# Shaping a minibinder against a mycobacterial polyketide cyclase family protein

Our target, from Mycobacterium aquaticum, is annotated as a polyketide cyclase / dehydrase and lipid transport protein: MIEIGSRKRNLPAPPHVVFHDLVSPRSAGVRSWLHLLDDEVAPDVLERQESGHVVWSSLWPRRVDARITFELRQGGPGGGTDLRWTLTVDEPAPDESLTGHMRKRINTLIHAKLRYTYGQ

And here is our starting binder, 68 residues long: SINYEKYLSEEELEEFRRRFREFIEEEAREAAEQGEPEESLEEMLNDPYWYRYFLVDFYYDKYGEDPQ

Structure prediction before any mutation:
């Protein structure tokens, strides 16, 4: 298993709220924040530790071995949650084009879409 | 695949371009703060994959579904 991407960002919500949204992404009603492309599938939650970490199965049928690990920490003086996502795959790594696609998709979903559900 | 731009007005496209630049500038700043610059700001702004993913999400935020 190898790491092919990771990024940290502060989200303006407490860790238990972010955790809930990661383990139940469809609970946001009719307009879920987790909007998938037509070549993506909904993840299963493979692991969870309350307000600590969550592991998703792959969004991509082309790389079912991919895993997305979210680590949650209470934010510093500004509050909120420091969220780090880490993308891992089994060997061999995807080529640079697919790696870039996967990283940019996660980054957009988490740091643009999820972040916006917190009132920005 | 869907060409989301043809389903947006000029006003919506101008709004999208402003928000896209803000998003990319924030991403570049965060990458620099983490000591992991992957791409320059100019490279990110001209990357068709960054543009497409943000555009799909922008459209979905406005209309709640893909174009018909």

The site to watch is the target's helical stretch from H101 to Y116, along with strand residues S6 to R9 and R84 and loop residues H35, L37, D38 and Q120. Every structure and binding outcome here comes from prediction, with nothing measured.

We begin without a confident pose for the complex. Each mutant is built on the running best and compared with it. Changes are always in the binder, and the partners they contact are in the target.

## 1. E39T

After E39T, the predicted affinity for the target is lower. This loop position trades an acid for a small, neutral side chain. Neither version docks convincingly, so we have no contacts to explain the drop.

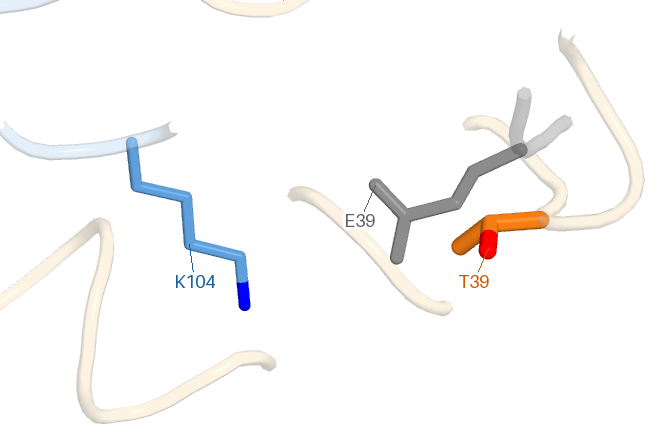
E39T near target K104, with the old side chain gray, the new one orange and target residues blue. The close-ups each come from a single predicted structure, whose polar contacts are dashed; a bond that most other predictions lack is treated as absent in the text.

## 2. Q34N

When Q34N is introduced into the running best, predicted binding weakens. The amide in helix 1 is now one carbon shorter, but the binder's placement remains uncertain, and so does the reason.

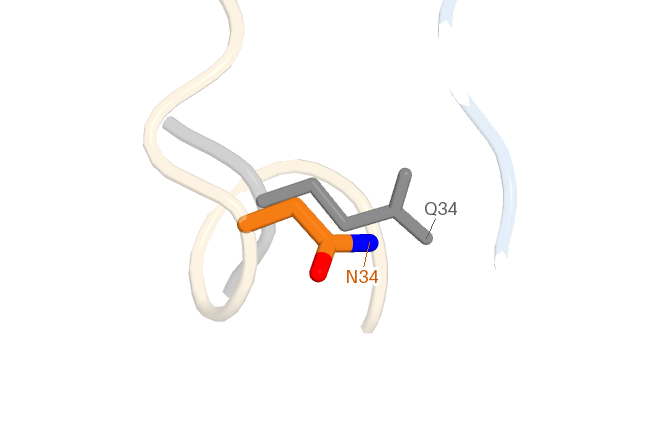
Q34N, with the old binder laid onto the new pose and no target residue close enough to draw.

## 3. E39Y

For E39Y, the computed affinity goes down. An aromatic ring in this loop still leaves the pose unresolved. Like threonine, it removes a negative charge, which might matter against such a basic site.

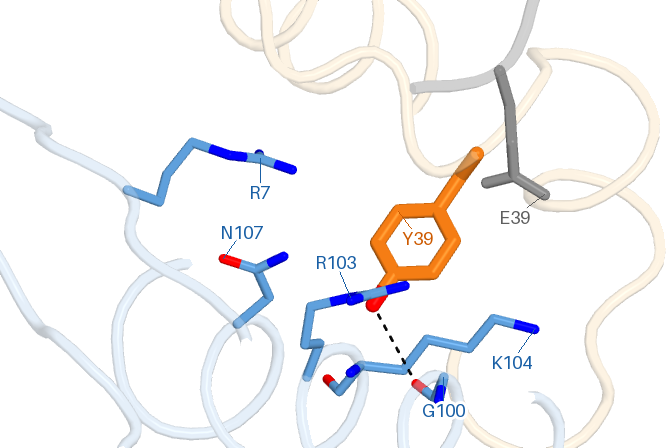
E39Y with target R7, G100, R103, K104 and N107.

## 4. D47W

Predicted affinity after D47W stands below that of the running best. Another loop acid goes, this time for a bulky indole, and again there is no reliable pose to interpret. The starting sequence stays.

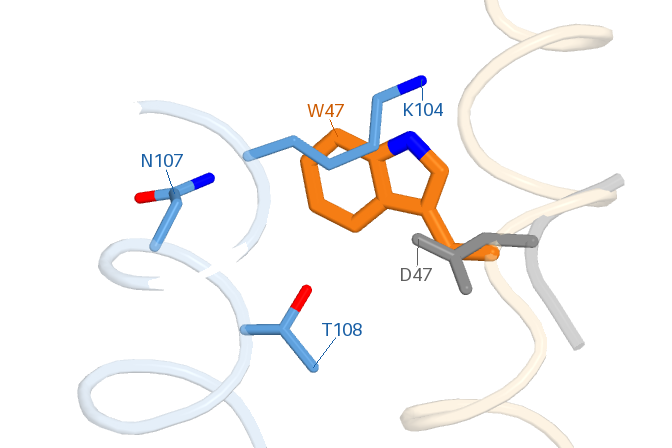
D47W near target K104, N107 and T108, with the old binder laid onto the new pose.

## 5. E30D

Our calculations indicate that E30D favors complex formation. Now we have a pose, in which D30, on helix 1, lies against target R9 and forms a salt bridge with it. The charge is unchanged, so perhaps the shorter side chain positions its carboxylate better. We carry E30D forward.

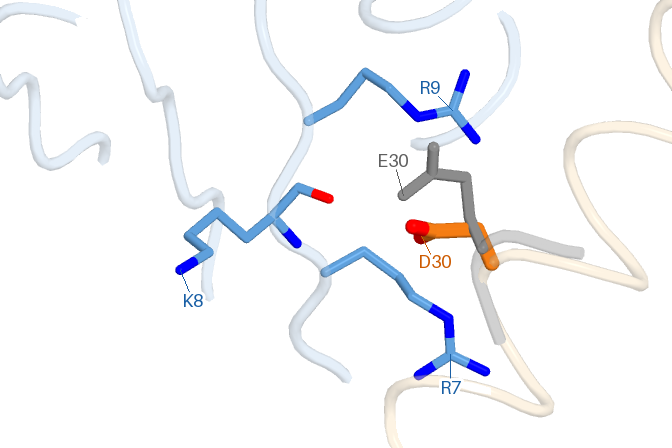
E30D beside target R7, K8 and R9.

## 6. Y49D and D57A

After Y49D and D57A together, the predicted affinity is much higher. Both sit in helix 3. Y49 only grazed S97, H101 and K104, and D49 just brushes K104. D57 formed a salt bridge with R105 and leaned on K113, whereas A57 lightly touches T108 and K113.

Elsewhere, binder Q34 settles against R7, while the salt bridges from E39 to K104 and D61 to K113 disappear. So a design can lose salt bridges and still improve. Smaller side chains may let the helix seat better, but we cannot divide the credit. Both changes stay.

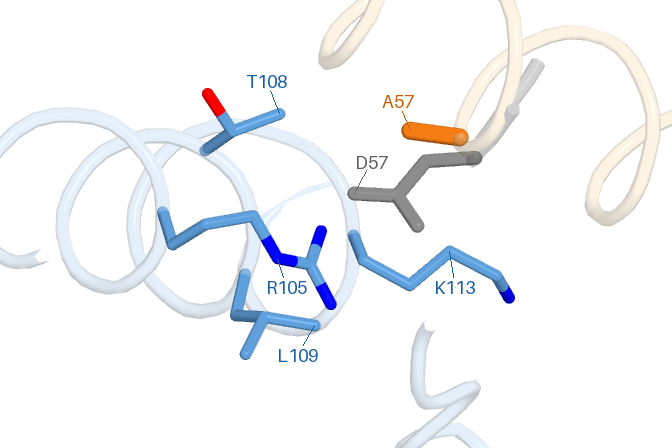
D57A with target R105, T108, L109 and K113.

## 7. W50F

When W50F enters the running best, predicted binding is greatly weakened. In helix 3, the tryptophan rested on K104 and N107, and phenylalanine reaches only K104. Binder E26 gains contact with R9, but Q34 leaves R7, F54 leaves Y116, and E38 loses its salt bridge to R103. The smaller ring apparently covers too little surface.

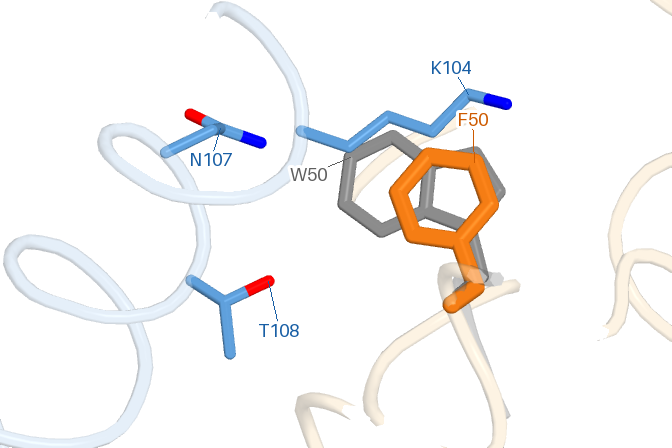
W50F against target K104, N107 and T108.

## 8. Y53L

With Y53L, the computed affinity rises sharply. The helix 3 tyrosine lay against L37, H101, K104, R105 and T108, and hydrogen-bonded to H101. Leucine gives up that bond and L37 but keeps the rest.

Now look at the rest of the binder. D49 takes over the bond to H101, R19 meets Y116 and E27 meets N107, although E38 parts from R103. A more compact side chain plausibly lets both helices settle. This becomes the running best.

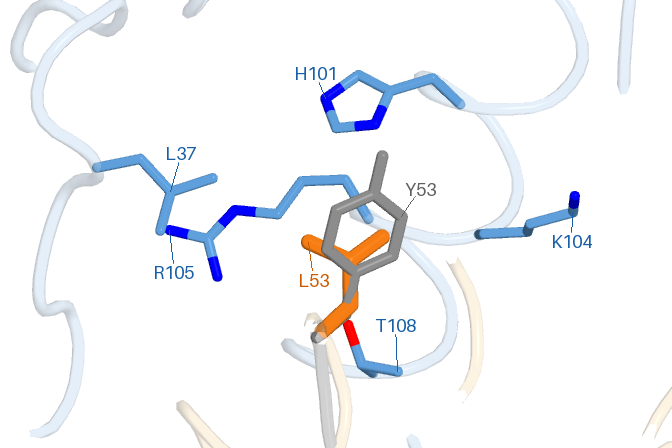
Y53L among target L37, H101, K104, R105 and T108.

## 9. E26R and L53F

Predicted affinity after E26R and L53F stands far below that of the running best, and we lose any dependable pose. E26, in helix 1, had salt bridges to R9 and R115, so an arginine there would face like charges. Phenylalanine also restores bulk where leucine fitted against the target helix. Either could be responsible.

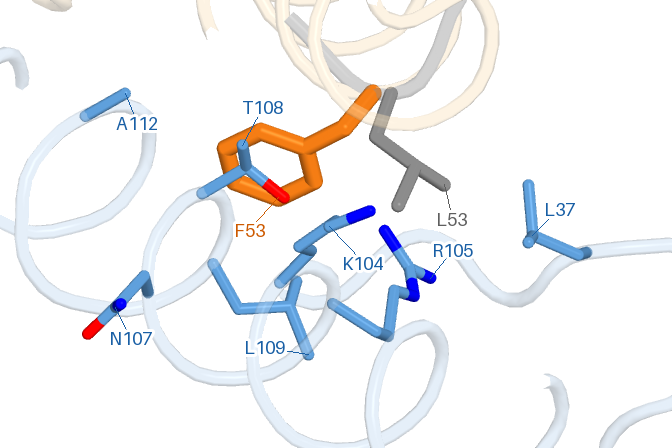
L53F laid onto the earlier design's pose, with nearby target residues including K104, R105 and T108.

## 10. F54Y

Our calculations indicate that F54Y is roughly neutral toward complex formation. This helix 3 ring still rests on A112 and Y116, and tyrosine adds a hydrogen bond to Y116. That bond may merely repay the cost of taking the hydroxyl out of water. We keep F54.

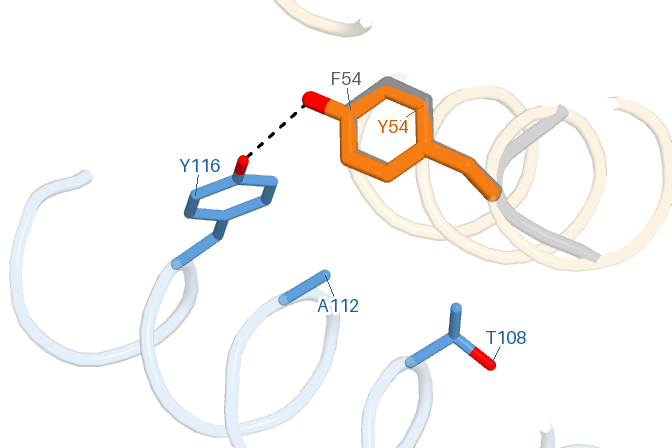
F54Y with target T108, A112 and Y116.

## 11. R19K

After R19K, the predicted affinity is lower. The helix 1 arginine lay along Y116 and hydrogen-bonded to Q120, while lysine holds no lasting contact. Binder E27 also loses its bond to N107, W50 leaves T108 and F54 leaves Y116. Positive charge alone seems insufficient here.

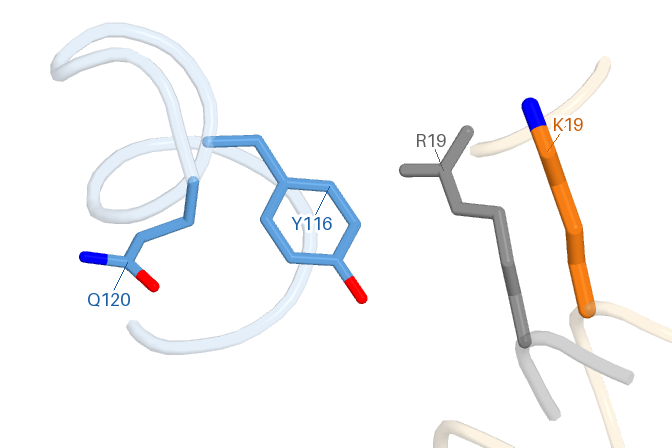
R19K near target Y116 and Q120.

## 12. W50F

When W50F is tried again, now alongside L53, predicted binding is greatly weakened. Tryptophan here spans K104, N107 and T108, and phenylalanine keeps only K104. Binder D47 moves against K104, but E36 loses its salt bridge to R7 and Y60 leaves K113. The indole's breadth seems to matter in both backgrounds.

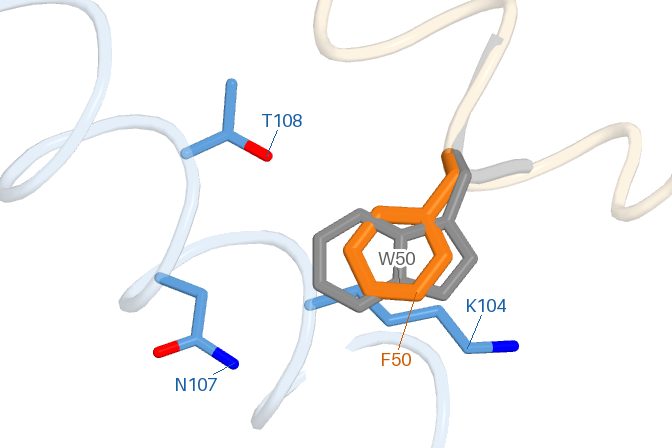
W50F with target K104, N107 and T108.

## 13. R19F

For R19F, the computed affinity falls. You might imagine a ring stacking on Y116, but phenylalanine finds no stable partner and cannot hydrogen-bond to Q120. As with lysine, binder E27 loses its bond to N107, W50 leaves T108 and F54 leaves Y116.

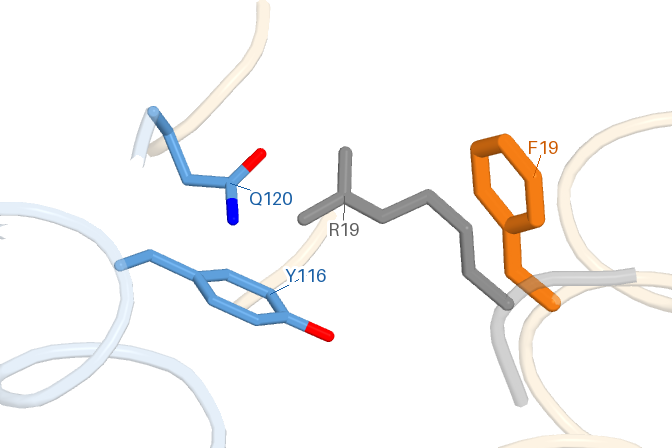
R19F near target Y116 and Q120.

## 14. Y60E

Predicted affinity after Y60E stands below that of the running best. The helix 3 tyrosine touched H35 and K113. Glutamate keeps only H35, despite being opposite in charge to the lysine, which suggests that K113 prefers a ring along its side chain. Binder D66 also approaches the like-charged D38, E27 loses its bond to N107, and D61 leaves Y116.

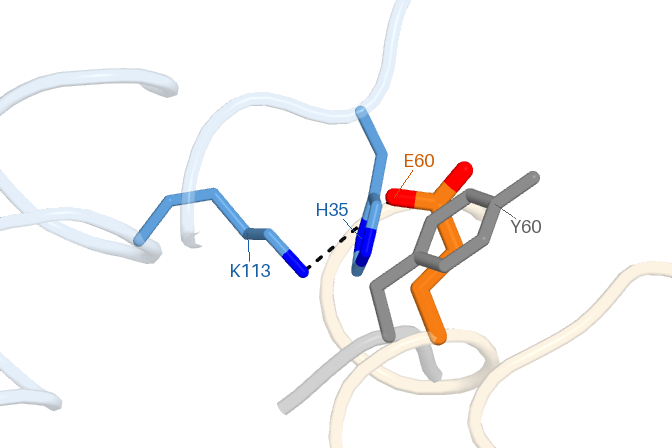
Y60E with target H35 and K113.

## 15. F23I

Our calculations indicate that F23I strongly disfavors complex formation. From helix 1, phenylalanine covered T108, H111 and A112, and isoleucine retains only H111. Binder F54 shifts from Y116 to T108, W50 leaves T108 and R19 leaves Y116. A regained salt bridge from E38 to R103 does not compensate. Ring shape, beyond simple hydrophobicity, probably matters.

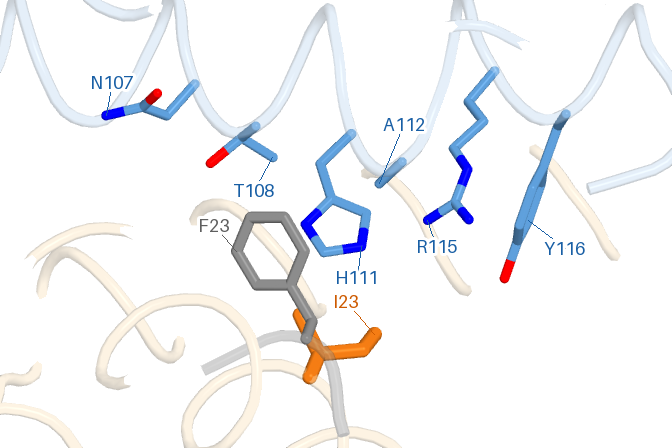
F23I with target residues including T108, H111 and A112.

## 16. A57K

After A57K, the predicted affinity is much lower. Alanine sat against K113, and with lysine the binder no longer docks with confidence. A long, positive side chain probably crowds this spot and repels the target's lysine.

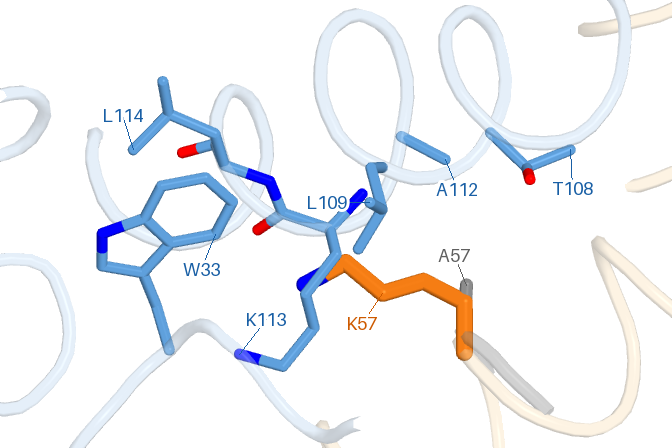
A57K laid onto the earlier design's pose, with nearby target residues including L109, A112 and K113.

## 17. E26K and F54N

When E26K and F54N are introduced together, predicted binding weakens sharply. K26 rests on H111, giving up the salt bridges to R9 and R115. N54 only skims T108 and A112, where phenylalanine covered A112 and Y116.

Binder E27 also loses its packing on N107 and its bond to H111, W50 leaves T108, and D66 nears D38. Charge reversal and lost packing are both plausible causes, and this mutant cannot separate them.

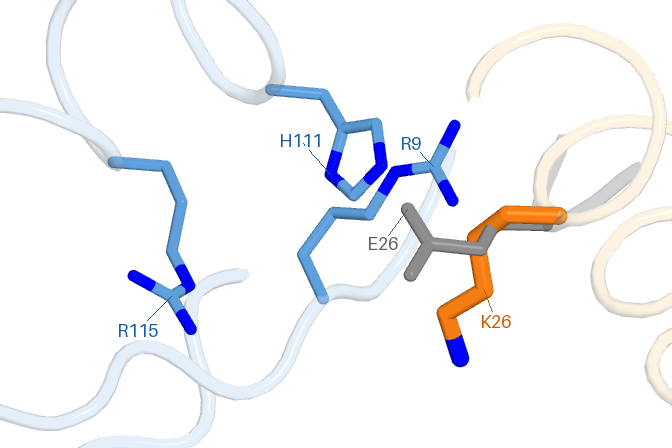
E26K with target R9, H111 and R115.

## 18. R19L

With R19L, the computed affinity drops. Leucine keeps no persistent hold on Y116 or Q120. Binder E27 loses its bond to N107, Y60 leaves K113 and D61 leaves Y116. Taken with lysine and phenylalanine, this suggests the position uses arginine's combination of reach, a flat face and hydrogen-bond donors.

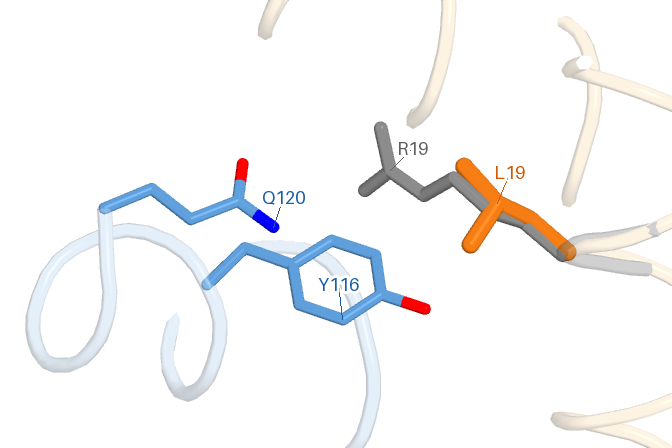
R19L near target Y116 and Q120.

## What this target wants

The best design is mutant 8, carrying E30D, Y49D, Y53L and D57A. It has a confidently modelled interface and far better predicted binding than the start.

Here is its sequence: SINYEKYLSEEELEEFRRRFREFIEEEARDAAEQGEPEESLEEMLNDPDWYRLFLVAFYYDKYGEDPQ

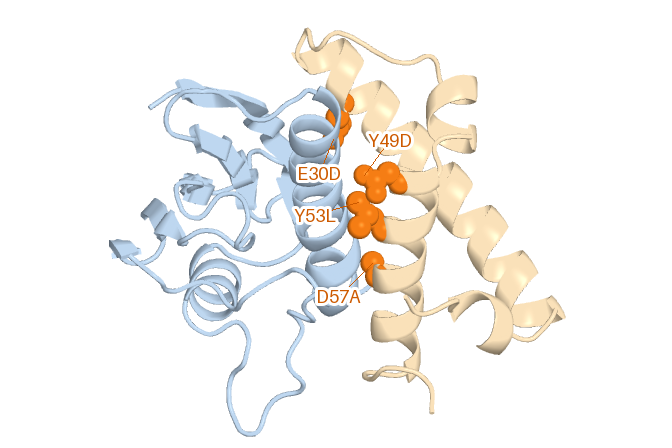
The final complex, with the target pale blue, the binder pale orange and side chains that differ from the start as orange spheres.

The predictions favor a hydrophobic center laid across the target helix. It needs the ring of F23 over T108, H111 and A112, and the broad indole of W50 over K104, N107 and T108. Next to these, position 53 does better with leucine than tyrosine, and position 54 accepts either phenylalanine or tyrosine. A57 sits close against K113, and Y60 extends the packing to H35.

Around that center, the models place binder acids opposite the target's positive charges. E26 pairs with R9 and R115, E27 with R7 and R9, D30 with R9, E36 with R7, and D47 with K104. D49 hydrogen-bonds to H101. At one edge, R19 supplies the arginine that meets Y116 and Q120.

The predictions argue against shrinking F23 or W50, replacing R19, swapping Y60 for an acid, or putting lysine at 57. Positive charge at 26 is also suspect, although it was tested only alongside other changes. Above all, they favor side chains that fit together, since an added hydrogen bond or salt bridge does not by itself promise better predicted binding.